The target is 2,3-diketo-5-methylthiopentyl-1-phosphate enolase.

Target sequence: MKVMNYIDVPPETIEEGARGVQIRWIITEEMGAKNFVMRHFEISPEGYTPLHSHDWEHEVFILNGNGIIVGDGAEKPFGQGDVIFVTGNELHQFKNSGDKTLSLLCLIPSKERCNL

Starting antibody Fv, numbered sequentially along each chain: VH: EVQLVESGGGLVQPGGSLRLSCAASGFTVRNFSTNWVRQAPGKGLEWVGEIESRLTLGTTHYAESVKGRFTISRDDSKNSLYLQMNSLKTEDTAVYYCARLAVYQGKRRDPDSNKSPWGQGTTVTVSS VL: DIVMTQTPLSLSVTPGQPASISCKSSQSLTYLKGYVYLNWVLQKPGQSPQRLIYEASNRDSGVPDRFSGSGSGTDFTLKISRVEAEDVGVYYCMQGLKLYTFGQGTKLEIK

Co-folded model of the target and the binder:
């Protein structure tokens, strides 16, 4: 088993279609995670993730901050402690609507599961 | 400068195989979606396939006309993409381009993220 | 899949005169927050394609202001206020909402 703090995973900037977004790939297939991957996102004020869709789901836990999820002709606000489920093929974008860093966990299927 | 350069085109018989390469410079290829687009002689542009960024797991998509015969891959260490073409048909004769096609929102601090580079193309001829 | 239909397929214009190209999609390309998944691409004779307009109405760097894009939903238009000799080529609309689809192309020539 492995215990570590997520802050020790180096962040990477999401460039394509995003603004002010840092991602940490904290639990991955390289570590032996065969079924799903855990990612941490930090989104600066006025920042946003890409607006896109894909055939797998997201399971999201909001750690800190406030935002808006945009999808399928609607917007829904969220805050700390909220959970968000994005179904497959649903267009979605996360936006920071606050003046502090928005922090969230995002779980997705592994690449192996997506290719099934 | 943001560039894409294709190579590997040539003459091949029907049923044969060919691998095209696309070398990227001026940007990290795994951070962007990249596409193959082809143009048959005297015809319009036809989308062939896409490989997505690492954010979306490098997922690949293909046009129905090539699905099962063509495979897109990425080698991050070489900052390059590949199009493996198997079971080639005369209808696959075209100039093949690699390009970034997606629309981007992140244009303030990194203008390269809003660029849409196209390579110069590489010619594939499938004939007896 | 999303079908993109351009009209006209060929256009012959006297220099200095306006030109207009229509692009119609089988599904809406506009999203609630104003995202528009339509680009215009120009292929000049003997050259690779290059993006001209992104998100229906935004000119790429270096594109003259005589080019303007407009439209939303399923109906889009590219206009050239005064056609010049350098504008010859084939213009494609392209959707990027569900994978990618090009229109048939509109060939612009000078009379």
């Amino acid at each position: 088993m492995k215990v570590m703090n997520y802050i020790d995973v180096p962040p990477e900037t999401i460039e394509e279609g995003a603004r002010g977004v840092q991602i940490r790939w904290i639990i991955t297939e390289e570590m032996g995670a065969k079924n799903f991957v855990m990612r941490h996102f930090e989104i600066s004020p006025e920042g946003y993730t890409p607006l896109h869709s894909h055939d797998w789901e997201h399971e999201v836990f909001i750690l800190n901050g406030n935002g808006i999820i945009v999808g399928d002709g609607a917007e829904k606000p969220f805050g700390q402690g909220d959970v968000i489920f994005v179904t497959g093929n649903e267009l979605h974008q996360f936006k920071n609507s606050g003046d502090k860093t928005l922090s969230l966990l995002c779980l997705i299927p592994s690449k192996e599961r997506c290719n099934l | 400068e943001v560039q894409l350069v294709e190579s590997g085109g040539g003459l091949v018989q029907p049923g044969g195989s060919l691998r095209l390469s696309c070398a990227a410079s001026g940007f990290t290829v795994r951070n962007f979606s990249t596409n193959w687009v082809r143009q048959a002689p005297g015809k319009g542009l036809e989308w062939v396939g896409e490989i997505e960024s690492r954010l979306t797991l490098g997922t690949t998509h293909y046009a129905e006309s090539v699905k099962g015969r063509f495979t897109i891959s990425r080698d991050d260490s070489k900052n390059s993409l590949y199009l493996q073409m198997n079971s080639l048909k005369t209808e696959d004769t075209a100039v093949y381009y690699c390009a970034r096609l997606a629309v981007y929102q992140g244009k303030r601090r990194d203008p390269d993220s809003n660029k849409s580079p196209w390579g110069q193309g590489t010619t594939v001829t499938v004939s007896s | 899949d999303i079908v993109m239909t351009q009209t006209p397929l060929s256009l012959s214009v006297t220099p200095g005169q306006p030109a207009s190209i229509s692009c119609k999609s089988s599904q809406s390309l506009t999203y609630l927050k104003g995202y528009v998944y339509l680009n215009w691409v120009l292929q000049k004779p003997g050259q690779s394609p290059q993006r001209l307009i992104y998100e229906a109405s935004n000119r790429d760097s270096g594109v003259p202001d005589r080019f303007s894009g407009s439209g939303s939903g399923t109906d889009f238009t590219l206009k050239i206020s005064r056609v010049e000799a350098e504008d010859v080529g084939v213009y494609y609309c392209m959707q990027g909402l569900k994978l990618y689809t090009f229109g048939q192309g509109t060939k612009l020539e000078i009379k």

All structures and binding effects here are computed rather than measured.

## VH S33G + VH L55G

VH S33 hydrogen-bonds to target E16, while VH L55 lies against target I14, F41 and P50 and makes a backbone hydrogen bond to target R39. The variant is predicted to lower affinity relative to the starting design, the first reference. No reliable pose emerges, but two glycines probably sacrifice side-chain contacts and loosen the loops.

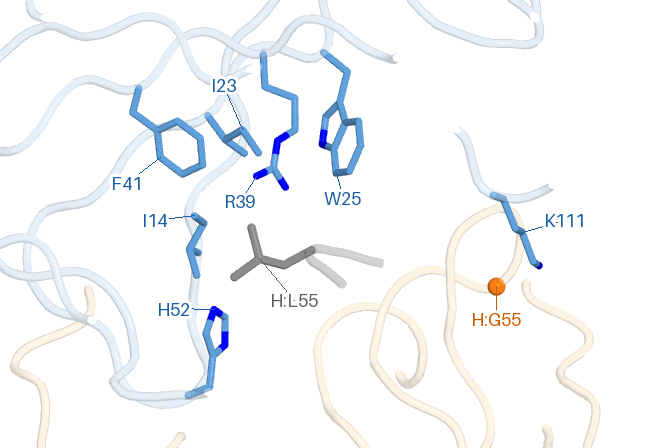
VH L55G is laid onto the reference pose, old side chain in gray and new residue in orange, with target residues including I14, R39 and F41 in blue. Throughout, dashed lines are the polar contacts of just the one model drawn; only those that persist from model to model count as bonds in the text.

## VH N31Y

In CDR-H1, VH N31 touches and hydrogen-bonds to target E15. For the modelled complex, tyrosine is an affinity-reducing change. Its placement is uncertain; the bulky ring may be unable to reproduce the short amide's bond.

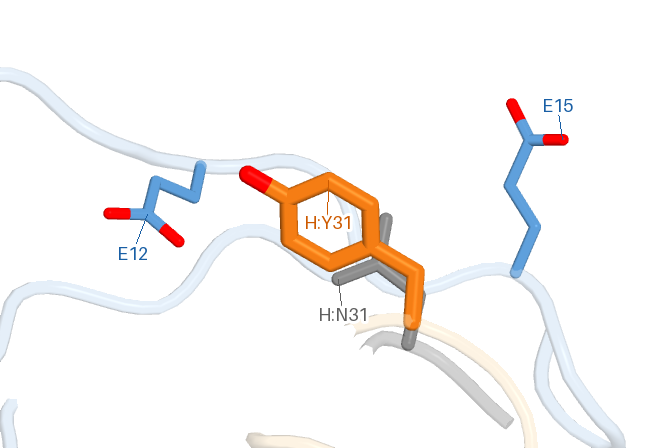
VH N31Y is shown with target E12 and E15.

## VH S33F + VH Y104L

VH S33 bonds to target E16, and VH Y104 in CDR-H3 rests on target G17. Compared with the reference, this variant shows a predicted loss of affinity. The pose is unresolved. Phenylalanine lacks serine's hydroxyl and may crowd the target loop, though either mutation could be responsible.

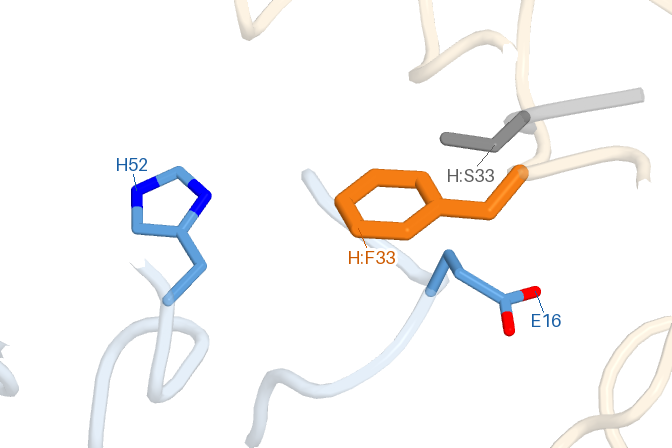
VH S33F is shown with target E16 and H52.

## VH R30G + VH F32G

VH R30 has no persistent target contact, whereas VH F32 lies against target E15 and E16. With both mutated, predicted binding deteriorates. There is no dependable structure, but lost ring packing and a more flexible CDR-H1 are plausible causes.

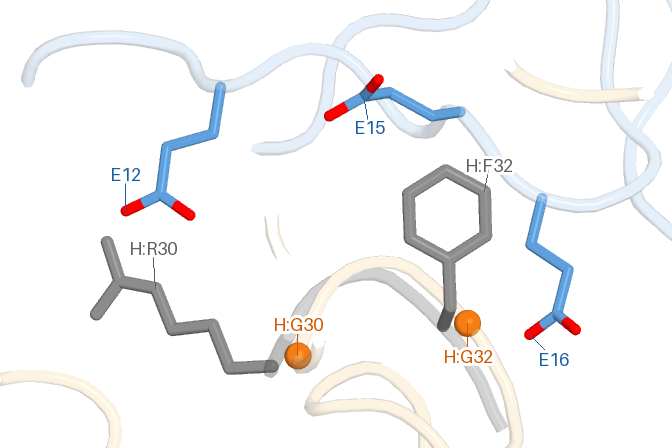
VH R30G + VH F32G is laid onto the reference pose beside target E12, E15 and E16.

## VH F32R + VL L32N

VH F32 contacts target E15 and E16, and VL L32 in CDR-L1 contacts target G73 and A74. Put simply, the pair is expected to make the antibody stick less tightly. The geometry is uncertain, although trading two hydrophobic side chains for polar ones may weaken packing.

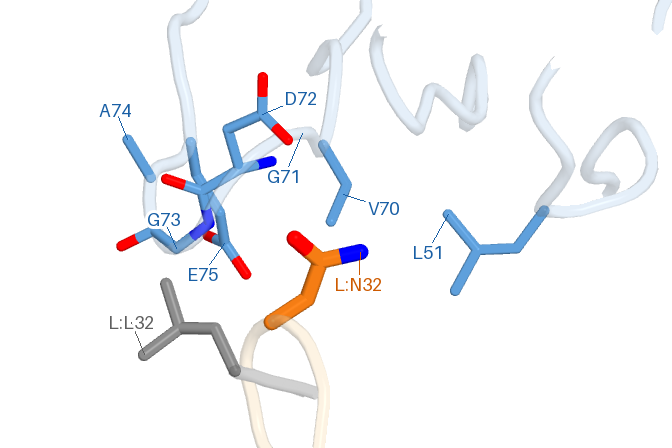
VL L32N is laid onto the reference pose near target G73, A74 and E75.

## VH L55M + VL Y31F

VH L55 sits among target I14, F41 and P50; VL Y31 touches target L51 and L91 and hydrogen-bonds to the target D72 backbone. The prediction classes this variant as affinity-lowering. No clear pose is available to show whether losing leucine's branched shape or tyrosine's hydroxyl matters more.

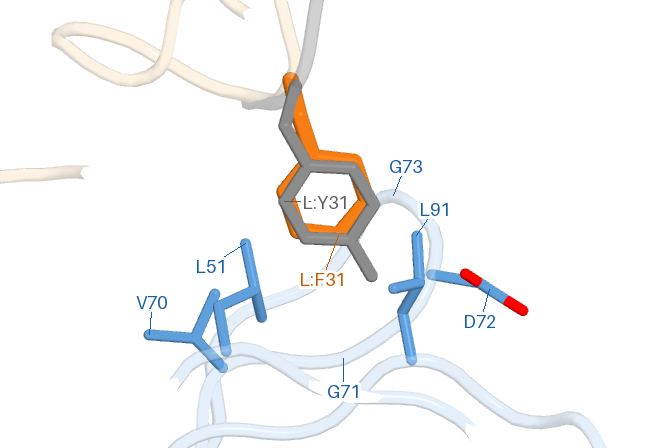
VL Y31F is shown with target L51, D72 and L91.

## VH E52M

VH E52 in CDR-H2 only grazes target W56. In the computed complex, methionine is an affinity-enhancing change, and the variant becomes the reference. VH M52 packs against target H52, and VH T59 gains a hydrogen bond to target W56. Removing a carboxylate with no good partner probably lowers the cost of excluding water.

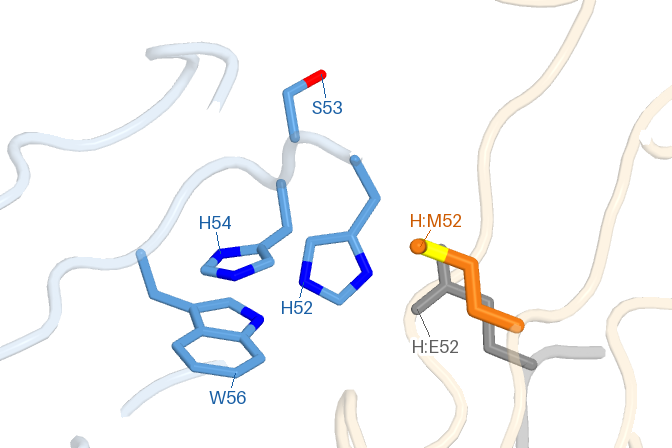
VH E52M is shown with target H52, S53, H54 and W56.

## VH R54A + VH S113D

VH R54 forms a salt bridge with target E12 and lies against target W25; VH S113 just brushes target E15 and E16. Against the reference, the variant shows a large predicted loss of affinity. It has no trustworthy pose. Alanine cannot keep the bridge, and aspartate may repel the target's glutamates.

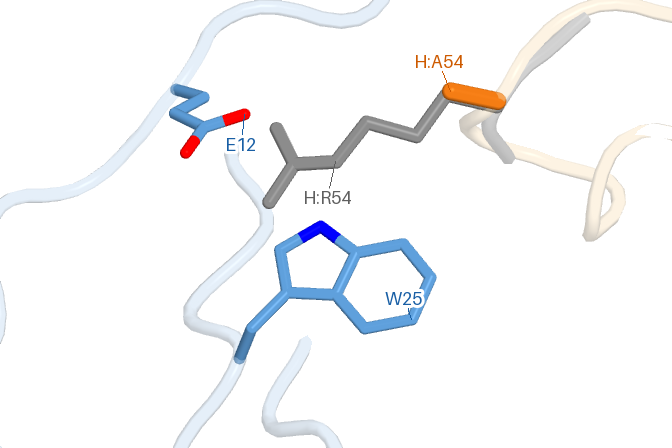
VH R54A is laid onto the reference pose beside target E12 and W25.

## VL Y31D

VL Y31 now contacts target L51, V70, G71, G73 and L91, and bonds to the target backbone at D72 and G73. With aspartate, predicted binding deteriorates sharply. The pose is unsettled, but a short, charged side chain seems ill suited to hydrophobic groups and backbone carbonyls.

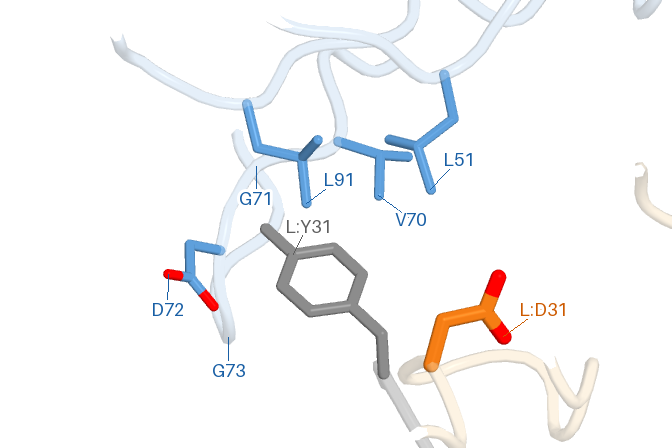
VL Y31D is shown with target L51, V70, D72, G73 and L91.

## VH M52R + VH Y104M

VH M52 touches target H52, while VH Y104 lies on target E16 and G17 and hydrogen-bonds to the former. In short, the pair is predicted to tighten binding, and both mutations enter the reference.

VH R52 hydrogen-bonds to the target S53 backbone, whereas VH M104 makes no lasting contact. VH L55 gains contact with target H52, VH T59 exchanges its bond to target W56 for packing, and VL Y31 loses target G71. A close approach between VH D110 and target E15 also disappears. The new bond and reduced repulsion may outweigh the losses.

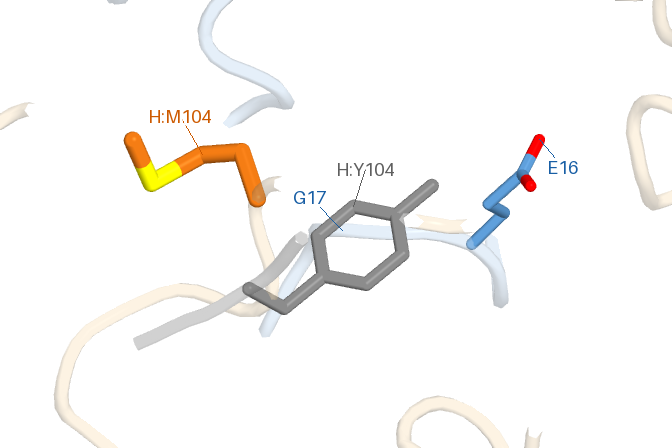
VH Y104M is shown with target E16 and G17.

## VH F32R

VH F32, which rests on target E15 and E16, is now mutated alone. The variant is computed to be affinity-lowering. VH R32 keeps both contacts and adds a salt bridge to target E15, while VL L32 gains contact with target A74. These contacts do not explain the loss.

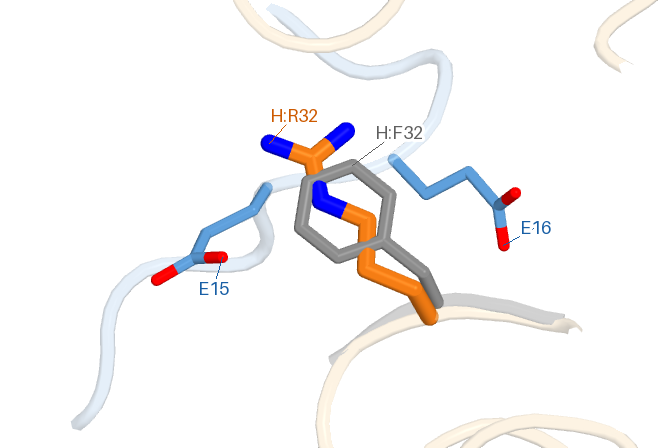
VH F32R is shown with target E15 and E16.

## VH L57V + VL Y31N

VH L57 nestles against target W25, W56, I108 and C114, with a backbone hydrogen bond to target K111. VL Y31 touches target L51 and L91 and bonds to the target D72 backbone. For the modelled complex, this is a strongly affinity-reducing change. No reliable pose results; both smaller side chains may leave hydrophobic surface uncovered.

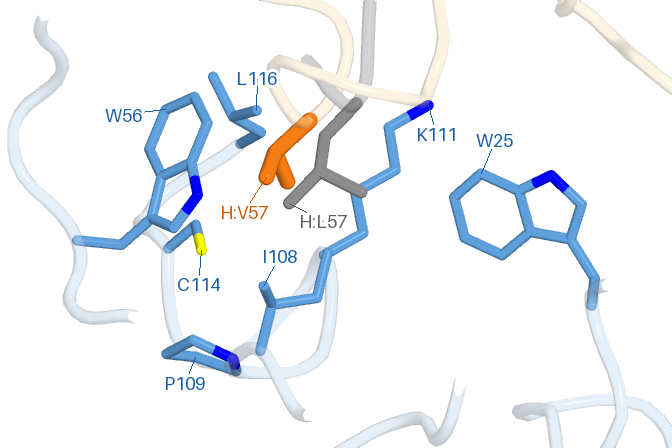
VH L57V is shown with target W25, W56, I108, K111 and C114.

## VH R54K + VH R109D

VH R54 pairs with target E12 and contacts target W25, while VH R109 scarcely reaches target Y48. Compared with the reference, the variant shows a predicted gain in affinity and is carried forward. VH K54 preserves both interactions, and VH D109 forms a salt bridge with target R19. That new charge pair may explain the gain, although neither mutation is tested alone.

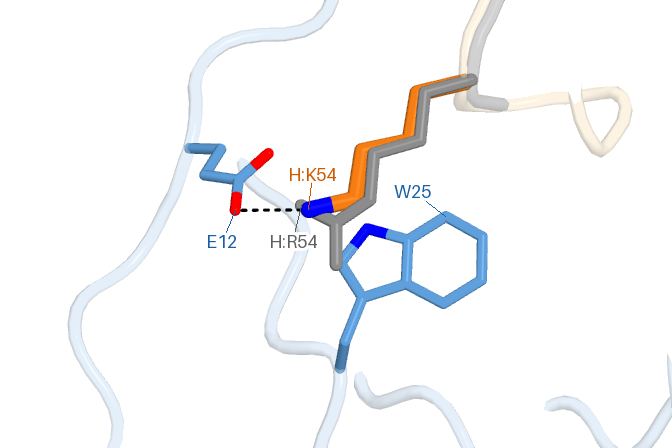
VH R54K is shown with target E12 and W25.

## VL G34K + VL Y37F

VL G34 has no stable target contact, and VL Y37 only skims target L51 and L91. Predicted binding improves, making this variant the reference.

VL K34 forms a salt bridge with target E75, despite lying near the like-charged target K95, and VL F37 settles against target L51 and L91. VL Y35 gains packing with target V70 and a hydrogen bond to target E75. Together these gains probably outweigh two lost contacts, VH L57 with target C114 and VL Y31 with target L51.

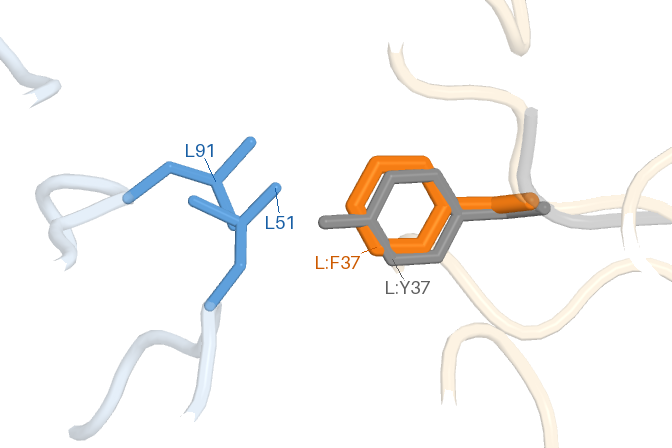
VL Y37F is shown with target L51 and L91.

## VH L55Q

VH L55 occupies the hydrophobic patch of target I14, F41 and P50. Put simply, glutamine is expected to make the antibody hold less tightly. The backbone bond to target R39 and contact with target I14 survive, but packing against target F41 and P50 is lost. A polar amide appears to fit this patch poorly.

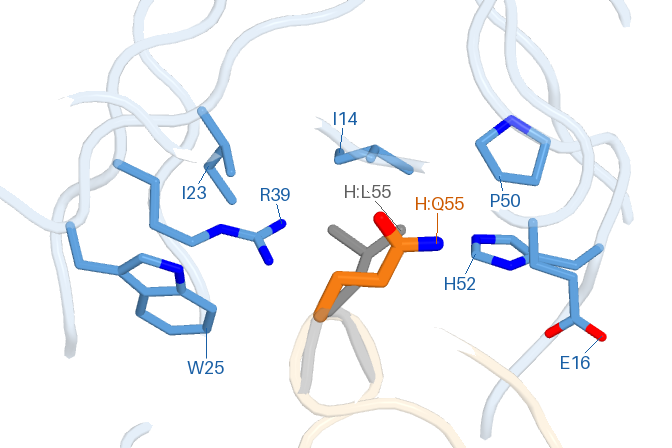
VH L55Q is shown with target I14, R39 and P50.

## VL Y31E + VL Y35F

VL Y31 contacts target V70, G73 and L91 and bonds to the target backbone at D72 and G73. VL Y35 touches target L51 and V70 and bonds to target E75 and K95. The prediction marks the variant as affinity-lowering. VL E31 retains only target L91, and VL F35 only target L51. The missing hydrogen bonds and reduced packing are likely causes.

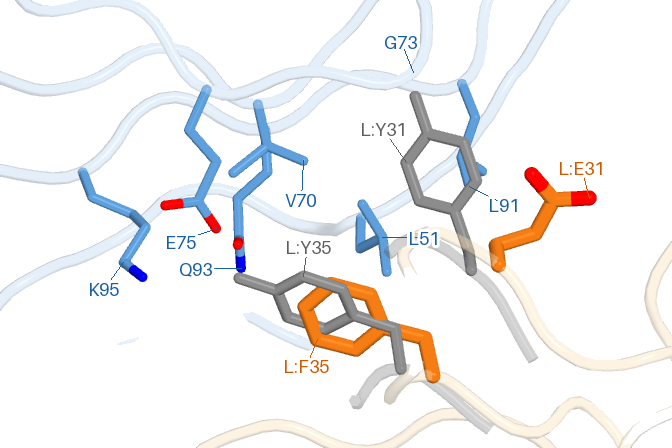
VL Y31E + VL Y35F is shown with target L51, V70, G73, E75, L91 and K95.

## VH L55W + VL L32Y

VH L55 contacts target I14, F41 and P50, while VL L32 lies along target G73, A74 and E75. In the computed complex, the pair greatly reduces affinity.

VL Y32 keeps the same partners, but VH W55 exchanges target F41 for target H52. VH L57 loses its backbone bond to target K111, while VL Y31 gains contact with target G71. The large indole may displace CDR-H2, though the VL mutation could also contribute.

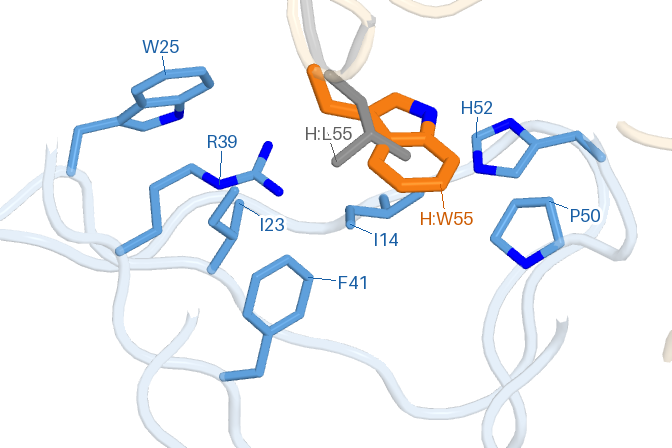
VH L55W is shown with target I14, F41, P50 and H52.

## The final design and the target's preferences

The best design carries VH E52R + VH R54K + VH Y104M + VH R109D + VL G34K + VL Y37F and is predicted to bind far better than the start.

Final sequence: VH: EVQLVESGGGLVQPGGSLRLSCAASGFTVRNFSTNWVRQAPGKGLEWVGEIRSKLTLGTTHYAESVKGRFTISRDDSKNSLYLQMNSLKTEDTAVYYCARLAVMQGKRDDPDSNKSPWGQGTTVTVSS VL: DIVMTQTPLSLSVTPGQPASISCKSSQSLTYLKKYVFLNWVLQKPGQSPQRLIYEASNRDSGVPDRFSGSGSGTDFTLKISRVEAEDVGVYYCMQGLKLYTFGQGTKLEIK

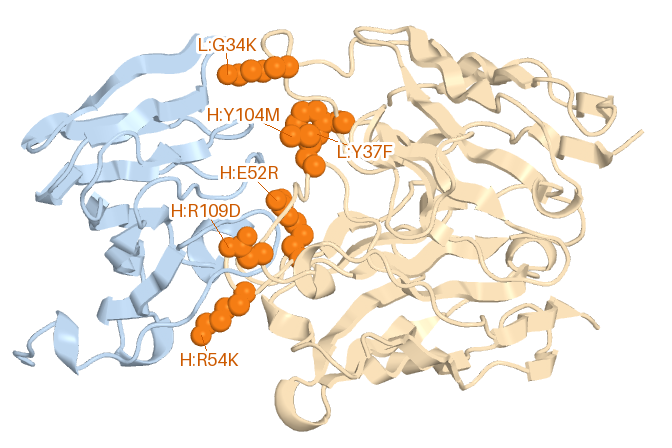
The final complex is shown with the target in pale blue, the binder in pale orange and side chains that differ from the start as orange spheres.

In CDR-H2, the predictions favor leucine at VH 55 against target I14, F41 and P50, and at VH 57 against target W25, W56 and I108. Nearby they favor arginine at VH 52, reaching the target S53 backbone, and a positive charge at VH 54 for target E12. Target E15 and E16 are best served, among the residues tried, by VH N31, F32 and S33. The case for VH M104 and D109 is less certain: neither is tested alone, and the bridge to target R19 is absent from the final model.

In CDR-L1, the predictions favor tyrosines at VL 31 and 35, which combine packing with hydrogen bonds, and leucine at VL 32. They also favor, as a pair, lysine at VL 34 facing target E75 and phenylalanine at VL 37 over target L51 and L91.

The predictions argue against replacing contact residues with glycine, adding bulk at VH 31, placing acids at VH 52 or VL 31, and changing the shape or polarity of VH L55. As VH F32R shows, an extra salt bridge does not by itself ensure better predicted binding.